A phenylalanine sits in a loop of the target, an anti-sigma factor antagonist from Mycobacteriales. It belongs to a site that combines acidic loop residues with nonpolar side chains on helices.

Target sequence: MDLLAVEHEVRQDTVVVRAKGDVDSSTVEQLVVHLAAAMQLAATHPARLVVIDLQPVTFFGSAGLNAVLECHEQGMAAGTSVRLVADHGQLLAPIQVTELDRIFEIYPTLAGALRPGKPGEHDLEDVERPR

Starting antibody Fv, heavy and light chains: VH: EVQLVQSGAEVKKPGESLKISCKGSGYTFDDGGIGWVRQMPGKGLEWMGIIFLFISRTRYSPSFQGQVTISADKSITTAYLQWSSLKASDTAMYYCARFTFLYRLGALDLWGQGTLVTVSS VL: DIVMTQTPLSSPVTLGQPASISCRSSQSVQDNQGNNALSWLQQRPGQPPRLLIYEASNRFSGVPDRFSGSGAGTDFTLKISRVEAEDVGVYYCMQSRQFPPTFGGGTKVEIK

The two are predicted to dock like this:
Amino acid sequence: MDLLAVEHEVRQDTVVVRAKGDVDSSTVEQLVVHLAAAMQLAATHPARLVVIDLQPVTFFGSAGLNAVLECHEQGMAAGTSVRLVADHGQLLAPIQVTELDRIFEIYPTLAGALRPGKPGEHDLEDVERPR
Amino acid sequence: EVQLVQSGAEVKKPGESLKISCKGSGYTFDDGGIGWVRQMPGKGLEWMGIIFLFISRTRYSPSFQGQVTISADKSITTAYLQWSSLKASDTAMYYCARFTFLYRLGALDLWGQGTLVTVSS
Amino acid sequence: DIVMTQTPLSSPVTLGQPASISCRSSQSVQDNQGNNALSWLQQRPGQPPRLLIYEASNRFSGVPDRFSGSGAGTDFTLKISRVEAEDVGVYYCMQSRQFPPTFGGGTKVEIK
């Protein structure tokens, strides 16, 4: 029915927004509504973290890029971190060509994006491998 | 319909400033950005840089960084290419083109008619 | 920057005969899902360029089916199955895998 489906939920003090389908100028308002709700909800949790899971997205254009950028800017103003899960060329190309990959915290998996801290270190394994 | 219309041909002297324009019709925030492409007489195409009107970000090819200024006025869907001091070597045809992700990995799907800039004493 | 090399530099053809244009990149233009960020442009004499092919093999809207693109990774080909008089011009490949996008040097197709 809809070309884009968006939902959000709270996971252990993190608000996760998940988008499935095409994010273009005709559909992006659904994403914007959920991002706004997620930002307000995240402000009530100690982690103050929104994770935007774009893995189910099949098209991601300038409208989607702007929506995510505005969410990120609102987060900086409010003290809320924003992380993106993006794992394929359709998502990464617009981010890279605009150099927004220098601004966004991008993770290849949702599990990675939900971990405390940033990857640059591999600290969640058991005791067998220090890095 | 959807068009990129550039300002007219220019004849200038070395040292003069110049600002040429590229006006889009029909859209304000739907697509990637407006790129500028130089074609020197008898030569191929060279990417100069791009402005993403929707997010007001500009990116230059390394050989053009600091040589020109790309800007836009998104209220009238117009991008600009500007020189503070022209050189004779700036004589070329300058195209604007829409760089879009509607074709997934980026493509130049819409081109302006070109602006011929001639710089001679 | 990714260097794009086109051959031949000039392709004189007889009307109704095929033409084939090669484009090679200095590194792969394929993304992590196997899609190729490679376009073909046509510039007729005295006109701006226009898009013919995107993602290596997809014809842009309004492009005749005598134009076809193929290839992957670093090697790409544009074919014109039956050259018509209106096909005279210079053809460019362009990669958009890395910024800045870069163009091949061009191949002139002309009627002999």

All structures here, and every verdict on binding, come from computation rather than measurement. Residues are numbered sequentially along each chain, not by an antibody scheme.

At the start, heavy F52, F54, I55 and F101 lie against the target's helices, while heavy L102 touches the loop phenylalanine, target F59. Light N32 and Q33 meet target D87 and H88. Each round begins from the best design so far, and its edits carry forward only if they improve on it.

## Round 1: heavy 52

Is the heavy F52V variant a tighter or a looser binder than the start? Much looser, by prediction.

The ring of heavy F52, in CDR-H2, rests on target V97 and T98. Valine is also nonpolar but probably too short to cover them. The variant cannot be placed reliably on the target, so its own contacts are unknown.

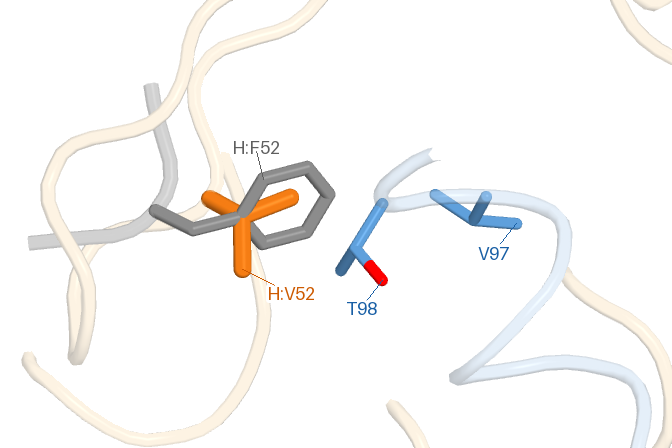
Heavy F52V is shown beside target V97 and T98, with the old side chain gray, the new one orange and the target's residues blue. Dashes in these pictures mark polar contacts in a single prediction; the text counts only contacts that most of the models share.

## Round 2: heavy 31

Would you expect heavy D31G to help the binder engage the target? No, it is predicted to hinder engagement severely.

Heavy D31 only grazes target S62, which hardly explains so large a loss. Glycine may make CDR-H1 too flexible, but the variant has no dependable pose in which to check.

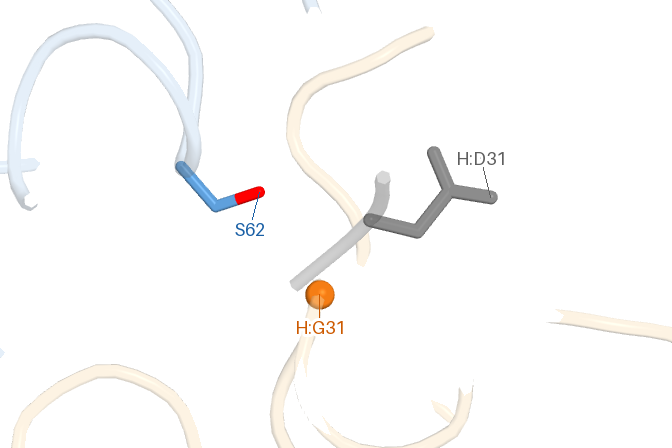
Heavy D31G is shown with target S62.

## Round 3: heavy 29 and 52

Does heavy F29Y/F52Y weaken or strengthen binding? It greatly weakens predicted binding.

Each ring gains a hydroxyl. Heavy F29 scarcely reaches target S62, whereas heavy F52 lies on target V97 and T98, where a hydroxyl could be costly to bury. The variant's placement is uncertain, and either edit could be responsible.

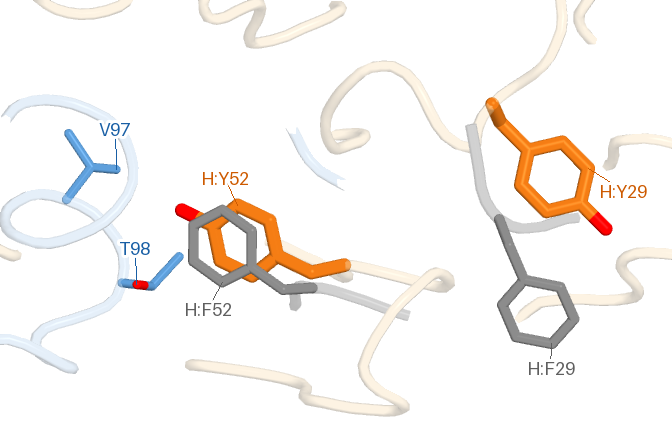
Heavy F29Y/F52Y appears with target V97 and T98.

## Round 4: heavy 55 and 101

Does heavy I55V/F101H raise, lower or preserve binding? It lowers computed binding.

Heavy I55 fits against target L65, N66 and T98, and heavy F101 covers target A93, P94 and V97. Valine trims the first side chain, while histidine offers a smaller, polar ring to a nonpolar patch. Either might loosen the fit, though no trustworthy pose emerges.

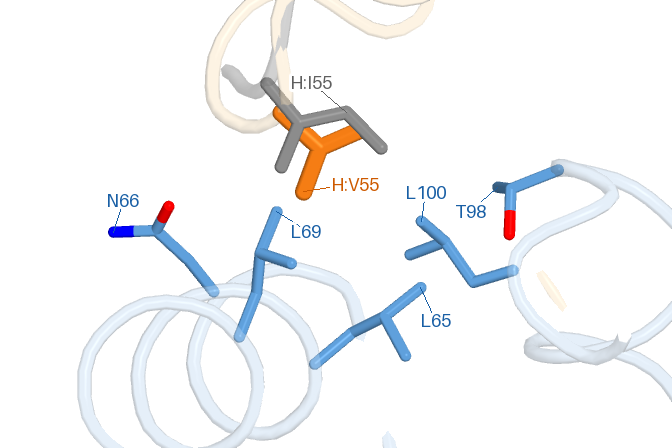
Heavy I55V is shown among target L65, N66, L69, T98 and L100.

## Round 5: heavy 55 and 104

Might heavy I55V/R104G make this a weaker binder? No, it is predicted to be stronger, and both edits carry forward.

Heavy V55 touches target L69 in place of L65, N66 and T98. Heavy R104 leans on target Q90, which the glycine only brushes. Elsewhere, heavy F54 picks up target L65, and heavy R59 is no longer close to the like charge of target R102. Reduced repulsion or a more pliable CDR-H3 may help, but neither edit can be credited alone.

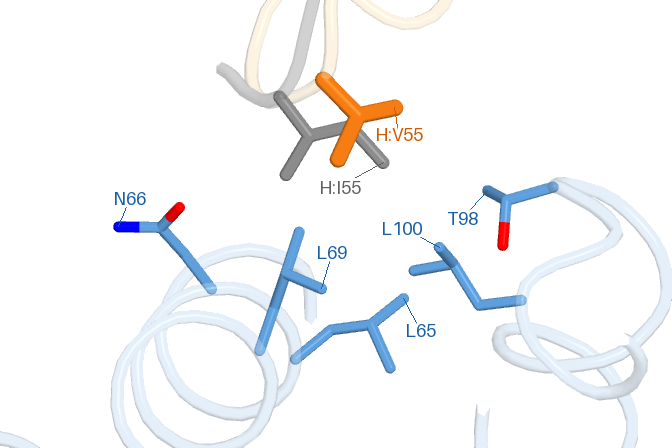
Heavy I55V appears with target L65, N66, L69, T98 and L100.

## Round 6: heavy 57 and 101, light 97

Relative to the best design so far, does heavy R57K/F101Y with light R97E bind more tightly or more loosely? Far more loosely, according to the prediction.

Heavy R57 rests on target T98, and light R97 just skims target V127 and E128. Tyrosine at heavy 101 would bring a hydroxyl to target A93, P94 and V97, whose side chains cannot hydrogen-bond with it. That is a plausible cost, but the combined edits and an unsettled pose leave the cause open.

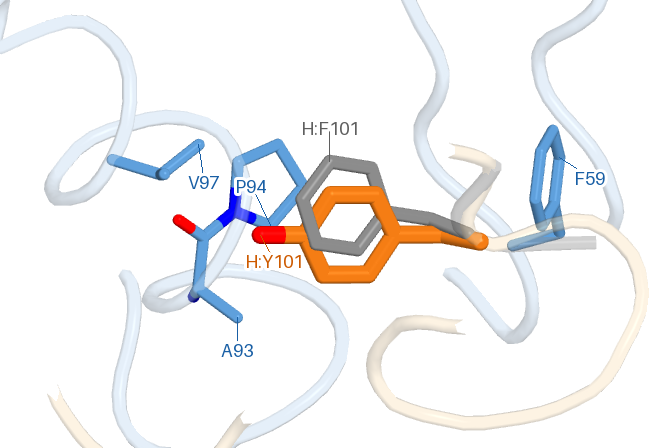
Heavy F101Y is laid onto the earlier design's pose beside target F59, A93, P94 and V97.

## Round 7: heavy 102

Would you expect heavy L102R to help engagement? Yes, it is predicted to help, and the edit is kept.

Like the leucine, heavy R102 lies against target F59, but it also forms a salt bridge with target D24. Arginine seems to suit this spot because its long stem can cover the ring while its charged tip reaches an acidic loop. Heavy D30, D31 and V55 also gain contact with target S25, F59 and L65, respectively, as heavy F54 lets go of target L65.

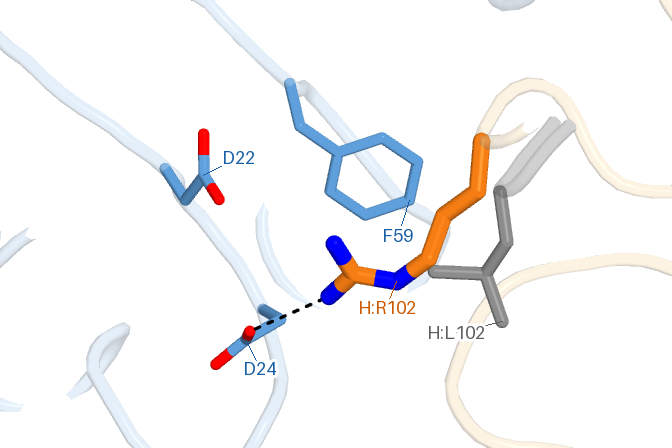
Heavy L102R is shown with target D22, D24 and F59.

## Round 8: heavy 32, 53 and 55

Does heavy G32D/L53P/V55I weaken or strengthen binding? It strengthens modelled binding, and all three edits carry forward.

The restored heavy I55 keeps target L65 and N66 and regains T98. Heavy 32 gives up its backbone hydrogen bond to target S62 and, as aspartate, only grazes target F59. Heavy D31 now bonds backbone to backbone with target S62 and replaces heavy D30 in hydrogen-bonding to target S25.

Neither leucine nor proline at heavy 53 makes lasting contact with the target, so any effect is probably indirect, perhaps through a stiffer loop. The gain belongs to the set as a whole.

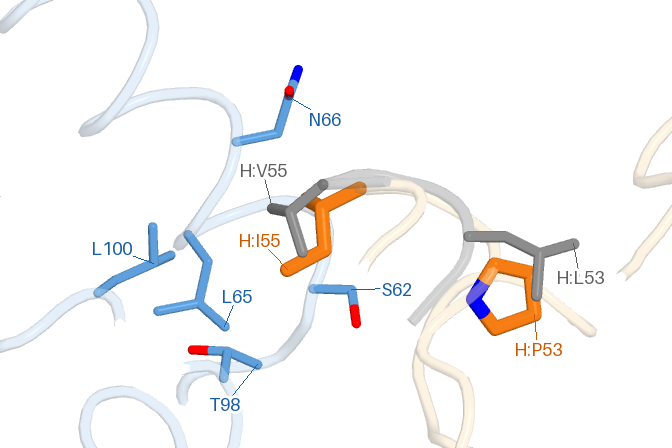
Heavy L53P/V55I appears with target S62, L65, N66, T98 and L100.

## Round 9: heavy 101

Does heavy F101N raise, lower or preserve binding? It lowers predicted binding sharply.

Heavy N101 retains the backbone hydrogen bond to target Q90, adds bonds to the backbone of target F60 and Q90, and touches target F59 and P94. However, it loses target A93 and V97. The new polar contacts apparently cannot repay the nonpolar surface that the ring buries.

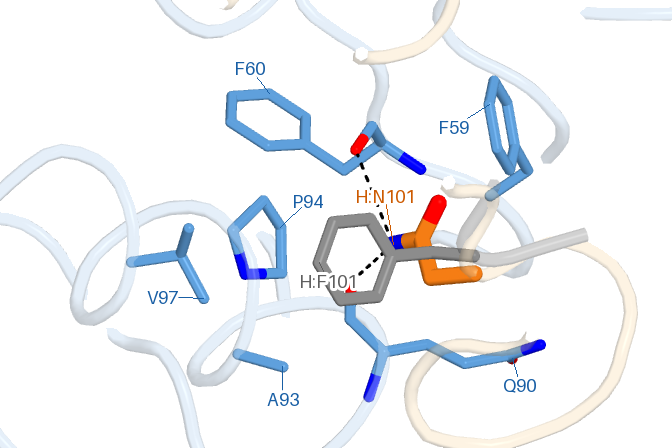
Heavy F101N is shown among target F59, F60, Q90, A93, P94 and V97.

## Round 10: heavy 59

Might heavy R59K make this a weaker binder? Yes, the prediction is a weaker binder.

Heavy R59 forms a salt bridge with target E99 and hydrogen-bonds to the backbone of target Q96 and V97. Lysine merely rests against target E99. Since the charge is unchanged, the likely difference is arginine's broad, flat tip, which donates hydrogen bonds in several directions.

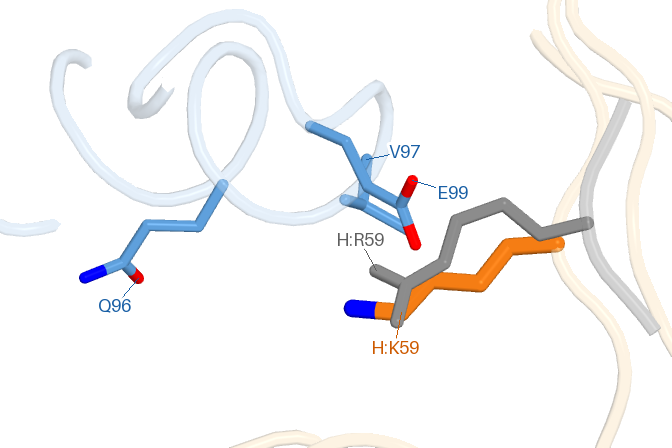
Heavy R59K appears beside target Q96, V97 and E99.

## Round 11: heavy 105

Is the heavy L105F variant tighter or looser than the best design so far? Neither: predicted affinity is about the same, so leucine stays.

Heavy L105 sits against target G89, and phenylalanine keeps that contact while extending to target A93. The extra reach brings no evident benefit, suggesting that either nonpolar side chain covers this spot adequately.

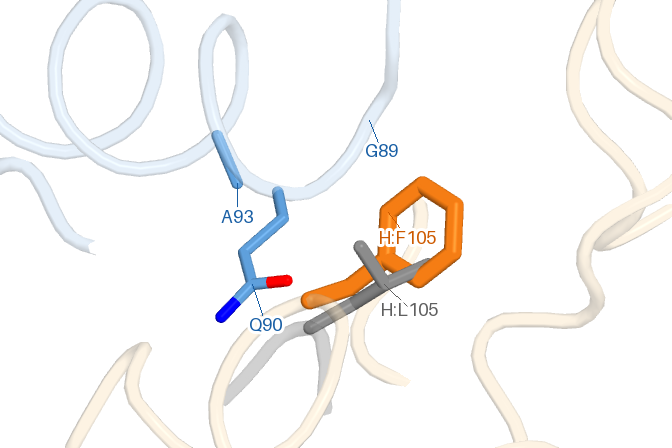
Heavy L105F is shown with target G89, Q90 and A93.

## Round 12: heavy 57, 101 and 104

Would you expect heavy R57K/F101M/G104E to help engagement? No, it is expected to hinder it badly.

Heavy R57 hydrogen-bonds to the backbone of target T98 and lies along target T98 and L100, which lysine may not reproduce. Methionine lacks the flat ring that heavy F101 lays over target A93, P94 and V97. Glutamate adds bulk and charge where heavy G104 brushes target Q90. With no reliable pose, these possible costs cannot be separated.

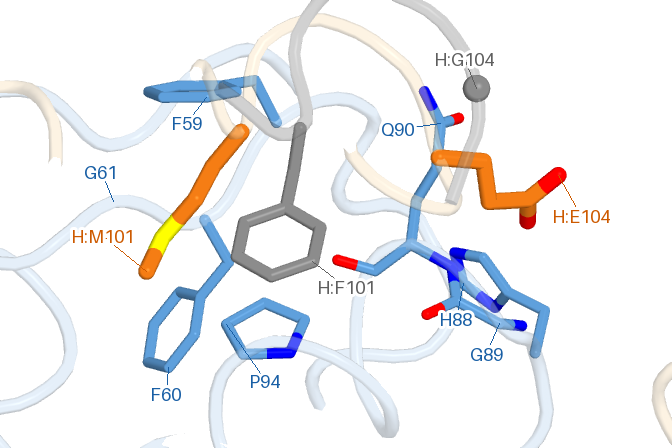
Heavy F101M/G104E is laid onto the earlier design's pose near target F59, G89, Q90 and P94.

## Round 13: heavy 32, 52 and 57

Does heavy D32S/F52V/R57E weaken or strengthen binding? Computed binding is far weaker.

Heavy D32 has little contact to lose, but heavy F52V removes the ring from target V97 and T98, already costly on its own in round 1. Heavy R57E replaces a hydrogen-bond donor to target T98 with an acid that target E99 might repel. This remains inference, since the variant's position is unclear.

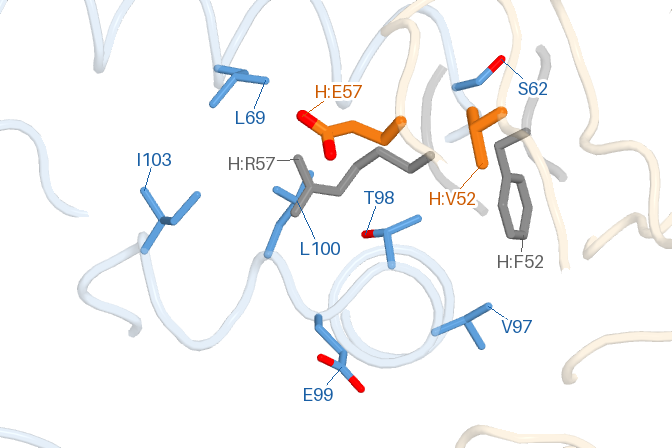
Heavy F52V/R57E is shown with target V97, T98, E99 and L100.

## Round 14: heavy 102 and 104, light 32

Does heavy R102G/G104H with light N32G raise, lower or preserve binding? It lowers predicted binding greatly.

In the best design so far, heavy R102 forms salt bridges with target D22 and D24 and covers target F59. Glycine only skims target F59 and Q90. Light G32 loses the asparagine's hydrogen bond to the backbone of target D87, and heavy H104 finds no stable partner.

The binder shifts, and heavy D31 loses its bonds to target S25 while leaving the like charge of target D24. Heavy I55 gains target L69 and L100, and heavy F99 gains target V97, but these seem too little to offset the lost polar contacts.

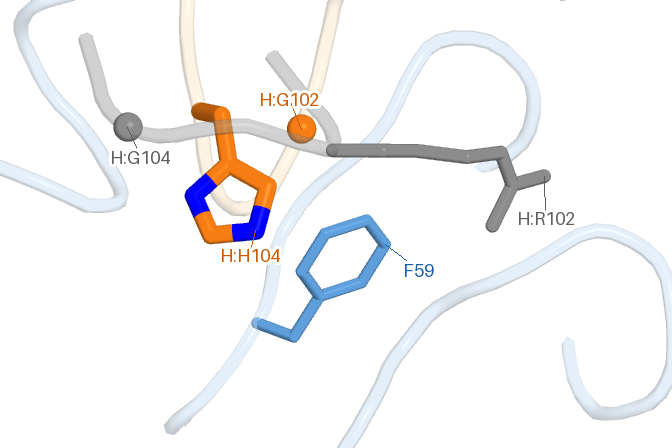
Heavy R102G/G104H appears beside target F59, with the old binder laid onto the new pose.

## Round 15: heavy 55 and 59, light 33

Might heavy I55Y/R59K with light Q33S make this a weaker binder? Yes, much weaker in the model.

Heavy Y55 keeps target L65 and T98 but trades N66 for S62. Light 33 exchanges contact with target H88 for a hydrogen bond to the backbone of target D87. Heavy K59 loses the arginine's salt bridge and hydrogen bonds, a likely cost given round 10. Heavy D31 also loses its bond to target S62, and heavy R57 its contact with target L100, perhaps through crowding by the tyrosine.

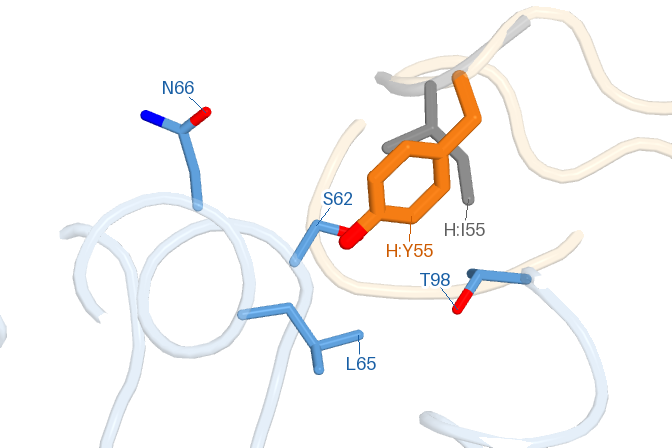
Heavy I55Y appears with target S62, L65, N66 and T98, with the old binder laid onto the new pose.

## Round 16: heavy 52, 54 and 105

Is the heavy F52L/F54H/L105D variant a tighter or a looser binder? Looser, by prediction.

Heavy L52 touches target S62 and T98 but leaves V97, which heavy I50 and R59 now lean on. Heavy H54 retains target S62, A63 and N66, and heavy D105 retains target G89, though both are more polar partners. Heavy I55 loses target T98, while heavy D31 and R59 lose bonds to the backbone of target S62 and V97, respectively. The cost may be spread over several edits.

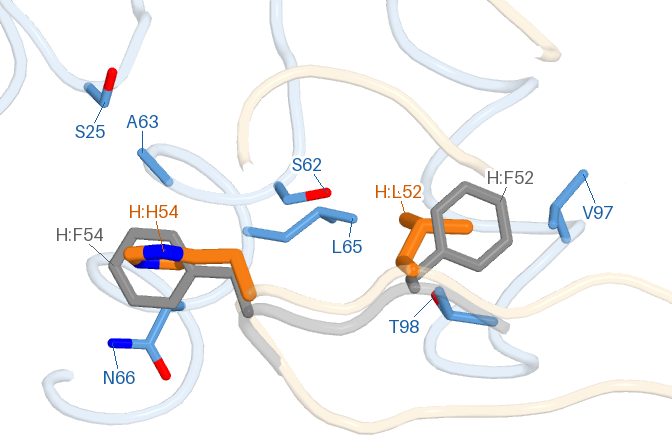
Heavy F52L/F54H is shown with target S62, A63, N66, V97 and T98.

## Round 17: heavy 28 and 105

Would you expect heavy T28D/L105D to help engagement? No, it is predicted to hinder it.

Heavy D28 gains a hydrogen bond to target S25, which the threonine hardly reaches. Heavy D105 still meets target G89, so the contacts alone do not explain the decline. Shielding an unpaired charge from water at heavy 105 could be costly, which would also fit rounds 11 and 16, but that edit is never tested alone.

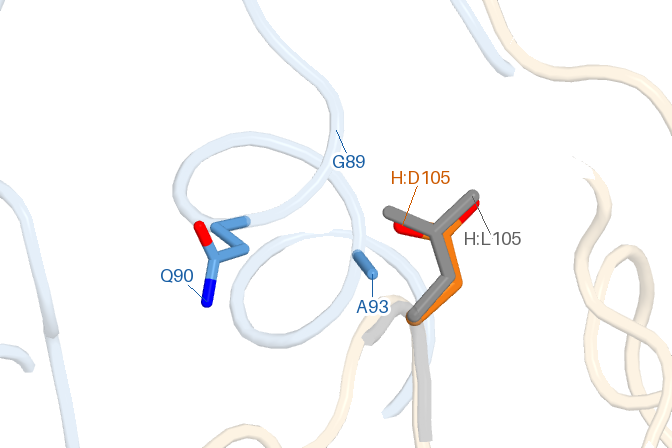
Heavy L105D appears with target G89, Q90 and A93.

## What this target wants

The best design overall comes from round 8 and is predicted to bind far better than the start. It carries heavy G32D/L53P/L102R/R104G, with heavy 55 back at isoleucine and the light chain unchanged.

Final sequence: VH: EVQLVQSGAEVKKPGESLKISCKGSGYTFDDDGIGWVRQMPGKGLEWMGIIFPFISRTRYSPSFQGQVTISADKSITTAYLQWSSLKASDTAMYYCARFTFRYGLGALDLWGQGTLVTVSS VL: DIVMTQTPLSSPVTLGQPASISCRSSQSVQDNQGNNALSWLQQRPGQPPRLLIYEASNRFSGVPDRFSGSGAGTDFTLKISRVEAEDVGVYYCMQSRQFPPTFGGGTKVEIK

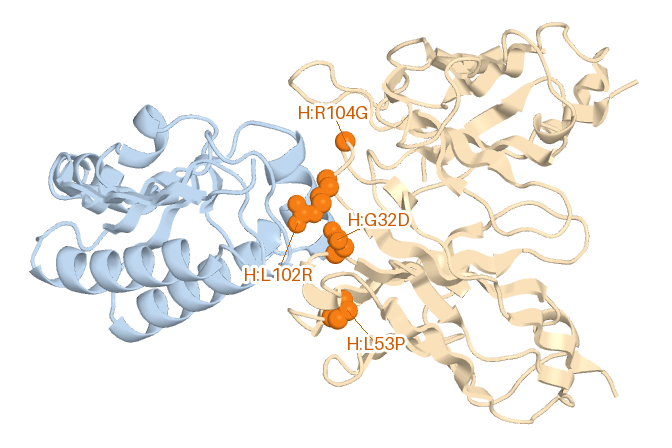
The whole final complex shows the target in pale blue and the binder in pale orange, with side chains that differ from the start as orange spheres.

The predictions favor a nonpolar core: phenylalanine at heavy 52 on target V97 and T98, and at heavy 101 on target A93, P94 and V97. Heavy F54 and I55 cover the helix around target S62 to N66, though their preferences are never isolated. Heavy 105 accepts leucine or phenylalanine over target G89.

Around that core, they favor arginine at heavy 102 for target F59, D22 and D24, and at heavy 59 for target E99 and the neighboring backbone. The best design also keeps hydrogen bonds from heavy D31 to target S25 and S62, from heavy R57 to target T98, and from light N32 to target D87.

The predictions argue most directly against valine at heavy 52, asparagine at heavy 101, glycine at heavy 31 and lysine at heavy 59. Combined edits also suggest avoiding hydroxyls on the core rings and an acid at heavy 105.